The target is phosphoglycolate phosphatase from Verrucomicrobiota: MDDHTTRHPIHYQSRRTKQHRQRVGDRLPSLNFILRQMIRNVILDWSGTLANDLAAVLEATNLIFTEYGRDPLSLEDFRTHFRLPFSEFYADLLPEAEAEGLEALYERFFLGLNDKVDLLPGALDFLIFCRNTGRRTFLLSTIKTSHFERQAQRLGVRDYFEVAYTEIMDKREKIREILKTHELDPKETMFVGDMIHDIETARHGGVLDVAVLTGFDTIEKLMPSKPTIIAVDIASIQKML

The starting design is a 66-residue minibinder: MIVIINLGKGGHVILDEERPEEELYEIAKEAIEDYRENSDEENKEEIVKEFLKNFELFLKNKRKLQ

A model of the two together, with the target as the first chain:
Amino acid sequence: MDDHTTRHPIHYQSRRTKQHRQRVGDRLPSLNFILRQMIRNVILDWSGTLANDLAAVLEATNLIFTEYGRDPLSLEDFRTHFRLPFSEFYADLLPEAEAEGLEALYERFFLGLNDKVDLLPGALDFLIFCRNTGRRTFLLSTIKTSHFERQAQRLGVRDYFEVAYTEIMDKREKIREILKTHELDPKETMFVGDMIHDIETARHGGVLDVAVLTGFDTIEKLMPSKPTIIAVDIASIQKML
Amino acid sequence: MIVIINLGKGGHVILDEERPEEELYEIAKEAIEDYRENSDEENKEEIVKEFLKNFELFLKNKRKLQ
């Protein structure tokens, strides 16, 4: 039962759009139908995909910039310049800072911000939806294990993940093991993340690669990698399932 | 490549990046018209504005891929 007045599906398919969408719609309805029927397993990133930690990371970064007498970055500037590993990001923007000092400052500043991280809009509903539809969910993330466990427990979502793989620095090296260990059919599995690395990870595992625009990589960075699906947020992904 | 942009509660527009830009504009235009006619959301024009922002970013980046 759906309680929303604009509940859907509102497919913006006017009669003229239906004719037009039927030519494109042979692909679009087929894709929607395929995803609904085929996707049984969802592997998820945390930061920027389910967790809104972008603001906390930006705040910790700007506290570091203040320590070095530099102006704070806007969110837009941060996303434009941000890249991993963090050492390269800081080498570009704070070349005067020593790497050991930066790591210590970041950990200290982020400690006070960890409890401010909240879920992105739609994240809880997506996890509930997956559970209610019998879809298995797994986490695959670079996030420090202690940070994830604290955040996920506080936010009440830890138990939605069948297994959480944290502190995985190169997710591409892990995804095939996850698929094998949990007997996940790659053709029935999708990986949802917010960075190019997530798209590469999905491809390395032969699973459906899905990007969201709510995190660290911008559409400008993601589109050249040609993800199979880009959605503005995870709620939009839920609508396809 | 498929790009999915939300348009209000429960609505979304599915855009095939391989389509000609003219067809993508027509799809977006018709989606907005349909949303305006059929939605009862209080802040419809703010929602349309956000959709257009995302749509224009999509087109800008599609052009760069050419």

The site centres on the target strand I229–A231 and the loops and helices around it. Binder I2 and I4 pair with this stretch through backbone hydrogen bonds to target T228, I230 and V232. Binder L57, F58, N61 and L65, on the second helix, cover a patch formed by target I219, E220, M223 and P224, while H12 and I14 of the binder's second strand meet target K239 and M240.

All structures and outcomes here are computed predictions, untested by experiment. Each mutant is made from the best design so far, called the parent, and compared with it.

Introducing D40→P into the binder leaves its predicted affinity about the same. Neither residue makes a lasting target contact from this loop position, so although the binder shifts, the stiffer proline seems to offer the interface nothing. The parent stays.

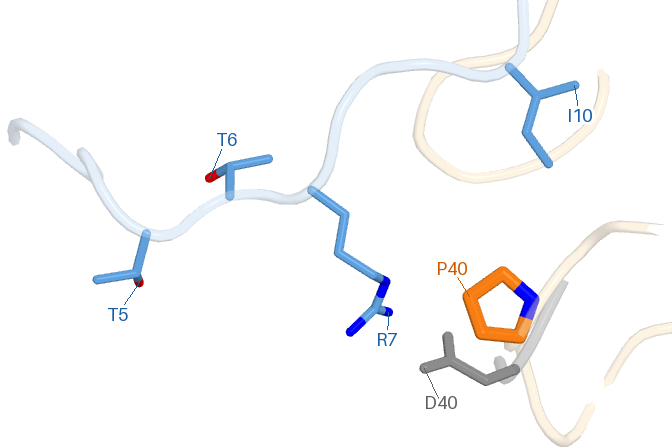
D40→P near target T5, T6, R7 and I10, with the old side chain in gray, the new one in orange and target residues in blue. Each close-up shows one of several predicted models, with close polar atoms joined by dashes; a bond that most other predictions lack is treated as absent in the text.

The E30→H mutant is predicted to perform worse than the parent and is dropped. E30, on the binder's first helix, has no stable partner on the target, whereas histidine lies against target R23 and hydrogen-bonds to it in a shifted pose. These added contacts do not explain the loss, though removing a negative charge near the target's arginine-rich N-terminal region may contribute.

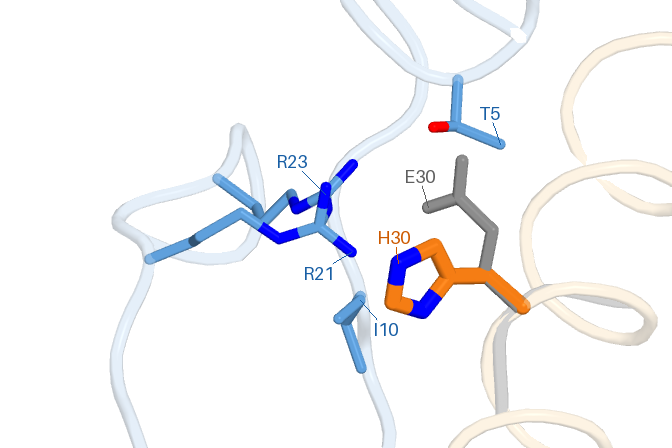
E30→H with target T5, I10, R21 and R23, the old binder laid onto the new pose.

Given N61→Y, binding is expected to be greatly diminished. On the binder's second helix, asparagine rests against target E220 and M223. Tyrosine keeps both and reaches I219, but the binder moves: its F58 loses target M223, while its N6 gains a hydrogen bond to target S236. The ring is probably too bulky for the helix to seat properly, and the swap is rejected.

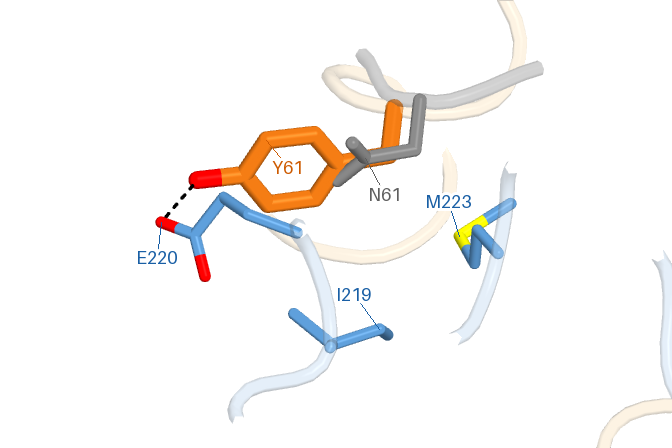
N61→Y beside target I219, E220 and M223.

In modelled binding, the V13→W mutant is impaired. Valine, on the binder's second strand, only grazes target Y12, and tryptophan holds no consistent contact. The pose changes, perhaps to accommodate the large ring. New hydrogen bonds from binder N6 to target S236 and from the binder's G8 backbone to target K239 do not compensate, so valine stays.

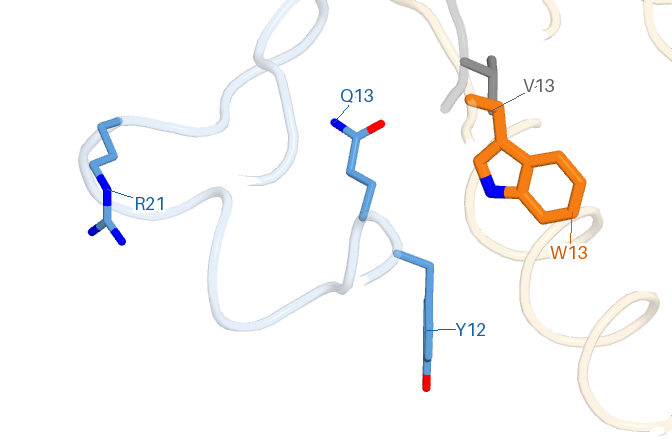
V13→W with target Y12, Q13 and R21.

Introducing V3→M lowers the binder's predicted affinity. Valine, on the first strand, just brushes target I230, while methionine packs against I219, M223 and I230. The binder shifts, and its N6 gains hydrogen bonds to target D233 and S236. The contacts alone would suggest a gain, but the longer side chain may strain the strand pairing on either side. The swap is not kept.

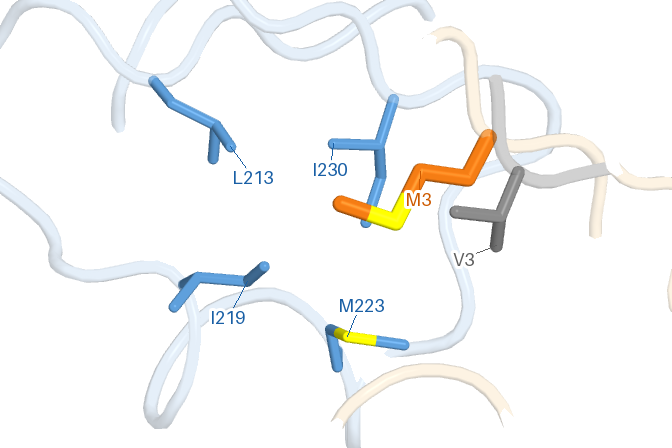
V3→M among target L213, I219, M223 and I230.

The N61→A mutant is computed to perform better than the parent. Alanine retains target E220 and M223 and adds I219. As the binder resettles, its F58 also reaches I219 and its E17 meets M223. Tyrosine touches the same three residues, so size is the likely difference: a methyl group can let the helix sit close to this largely nonpolar patch. Alanine also favors helices more than asparagine does. This mutant becomes the parent.

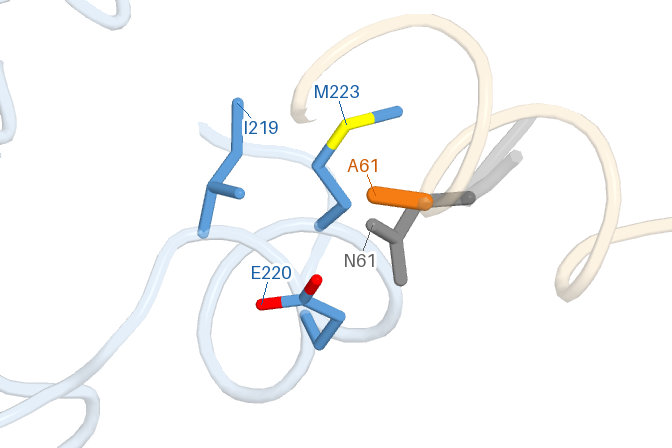
N61→A beside target I219, E220 and M223.

Given E37→D, expected binding is essentially unaltered. Neither acid engages the target from this position on the first helix. The pose shifts and binder K64 forms a salt bridge with target E220, without evident benefit. E37 is retained.

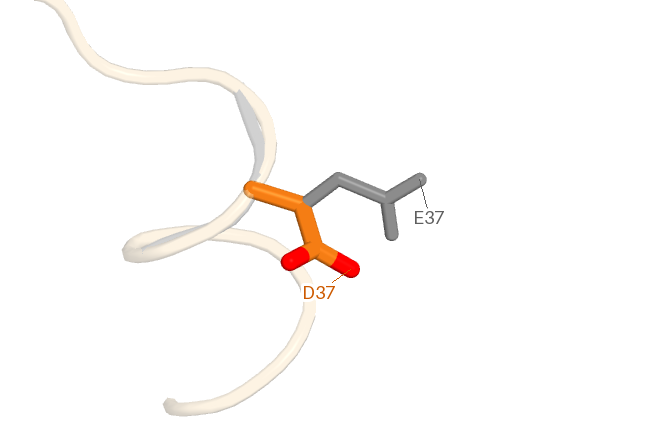
E37→D, the old binder laid onto the new pose, with no target residue near enough to draw.

Binding-wise, the N38→G mutant is predicted to be unchanged. This neighboring helix position has no persistent target contact before or after the swap. The binder again shifts and its K64 pairs with target E220, and again the parent stands.

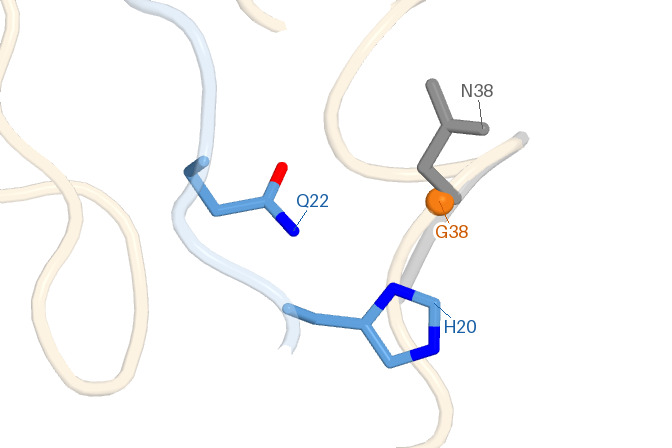
N38→G with target H20 and Q22, the old binder laid onto the new pose.

Introducing L57→F sharply decreases predicted affinity. In the parent, this leucine on the second helix lightly touches target I219 and E220. The mutant cannot be placed reliably on the target, so there are no new contacts to interpret. A rigid ring may crowd the helix, but that is conjecture. Leucine stays.

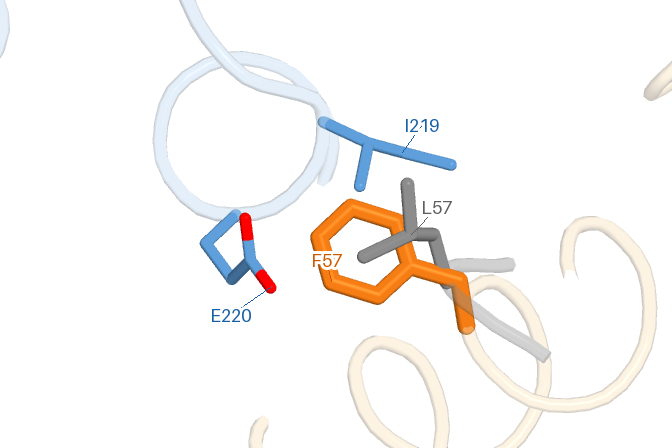
L57→F with target I219 and E220.

Against the target, the N6→P mutant is predicted to outperform the parent. Both residues lie against target V232 from the binder's first strand. The shifted pose includes the bridge from binder K64 to target E220, but that also appears in two neutral mutants and is an unlikely cause. Proline may instead hold the backbone in a shape suited to the target loop, while giving V232 a less polar neighbor. The parent is now N6→P + N61→A.

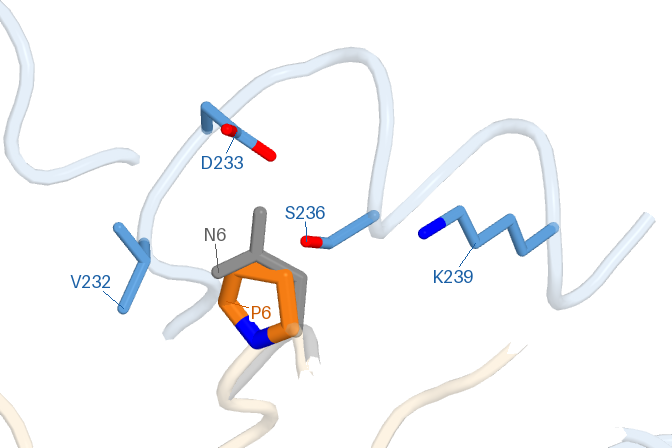
N6→P with target V232, D233, S236 and K239, the old binder laid onto the new pose.

Given H12→N, binding is expected to improve. Histidine, on the binder's second strand, leans on target K239 and M240. Asparagine gives up M240, fits against Q22, S236 and K239, and hydrogen-bonds to the backbone of S236. Its own backbone pairs with those of target R21 and R23. The smaller polar side chain plausibly lets this strand join a second target strand while still holding the nearby helix. The swap is carried forward.

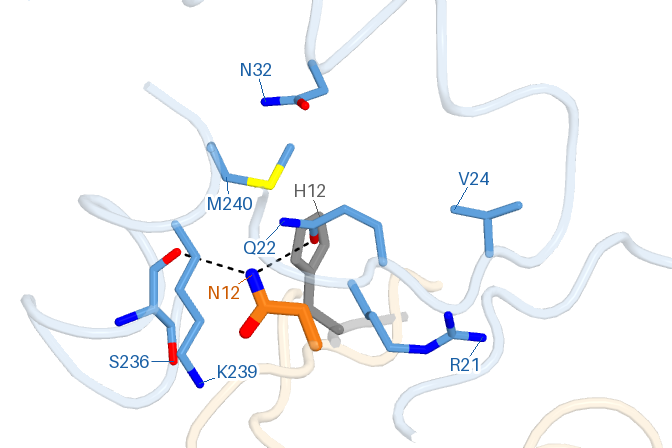
H12→N among target R21, Q22, V24, N32, S236, K239 and M240.

In computed binding, the E17→P mutant is unchanged. Either loop residue rests on target M223, suggesting that this contact needs no charge. Extra packing of binder I2 against target I229, and binder V3 against target I230, brings no clear advantage, so the parent stays.

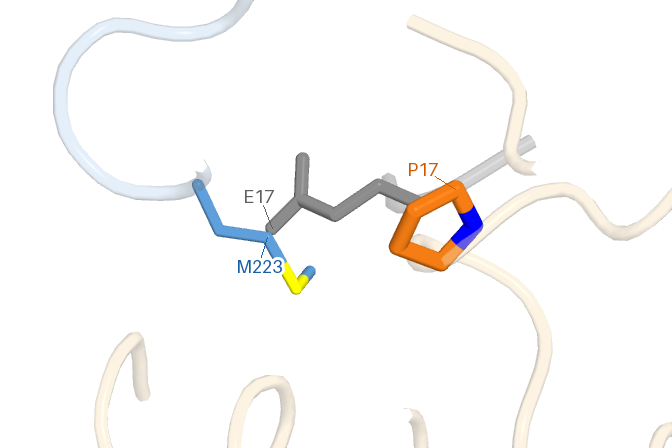
E17→P beside target M223.

Introducing I47→V leaves predicted affinity about where it is. Both residues sit on the second helix without a regular target contact, and losing one carbon appears to be tolerated despite a shift in pose. The swap is not adopted.

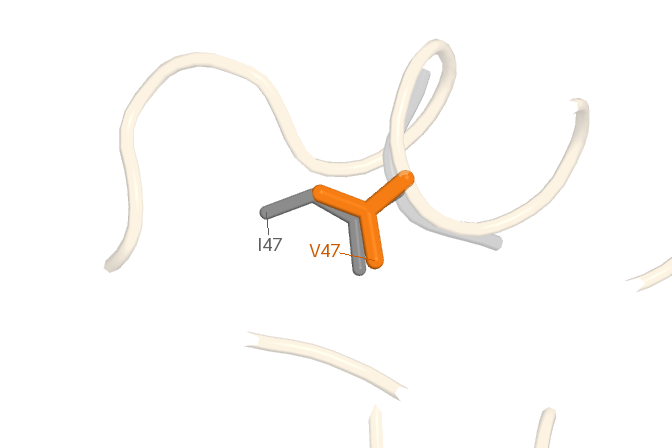
I47→V, with no target residue near enough to draw.

The G10→N mutant is modelled as performing on par with the parent. Glycine, in the loop between the binder's strands, makes a backbone hydrogen bond with target R21. Asparagine loses it and only skims target K239. The bond seems dispensable, perhaps because binder N12 also pairs with R21. Glycine remains.

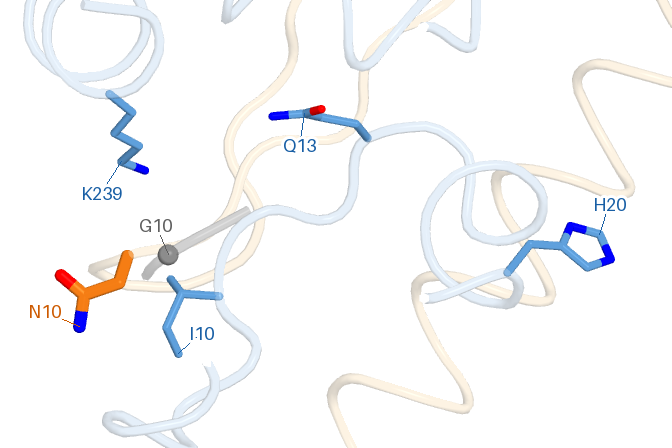
G10→N with target I10, Q13, H20 and K239.

Given L57→Q, expected binding is much the same. Leucine makes only glancing contact with target I219, and glutamine does likewise with I219 and E220. The salt bridge from binder K64 to target E220 disappears at no apparent cost. This helix position seems to accept a flexible polar chain more readily than an aromatic ring. The parent is kept.

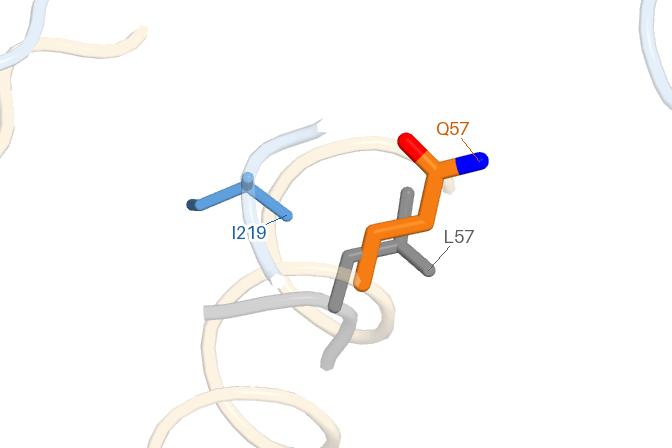
L57→Q beside target I219.

The best design overall is N6→P + H12→N + N61→A, predicted to bind far better than the start and with a confidently modelled interface: MIVIIPLGKGGNVILDEERPEEELYEIAKEAIEDYRENSDEENKEEIVKEFLKNFELFLKAKRKLQ

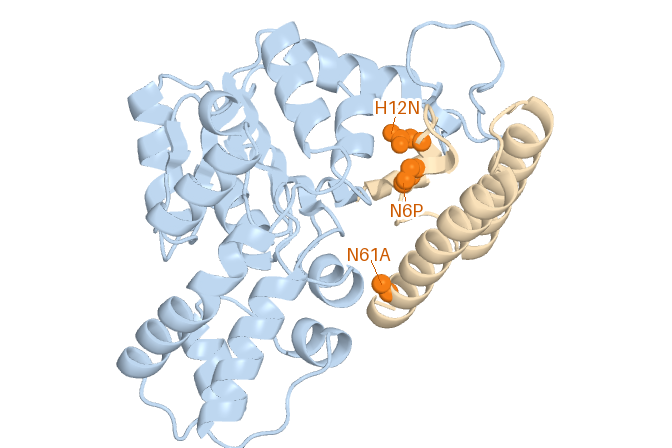
The final complex, with the target in pale blue, the binder in pale orange and the side chains that differ from the start as orange spheres.

The predictions favor a binder that pairs backbones with this target in two places: through binder I2 and I4 along target T228–V232, and through binder position 12 at target R21 and R23. Asparagine suits position 12 better than histidine, probably because it is compact and can bond to the backbone of target S236. Proline is preferred to asparagine at binder position 6, beside target V232. Nonpolar binder residues M1, I2, I4, I5, I14, F58 and L65 supply much of the packing, though none is varied here. Binder position 61 is best kept small, with alanine facing target I219, E220 and M223.

The predictions disfavor the larger side chains tried at binder positions 3 and 13, and especially aromatic rings at 57 and 61. They also favor glutamate over histidine at binder position 30, which in the final design forms a salt bridge with target R7. The swaps at binder positions 10, 17, 37, 38, 40 and 47 make little difference, as does the salt bridge from binder K64. Added contacts alone are a poor guide at this site, where predicted binding seems to depend on compact side chains that let the strands and helix sit close.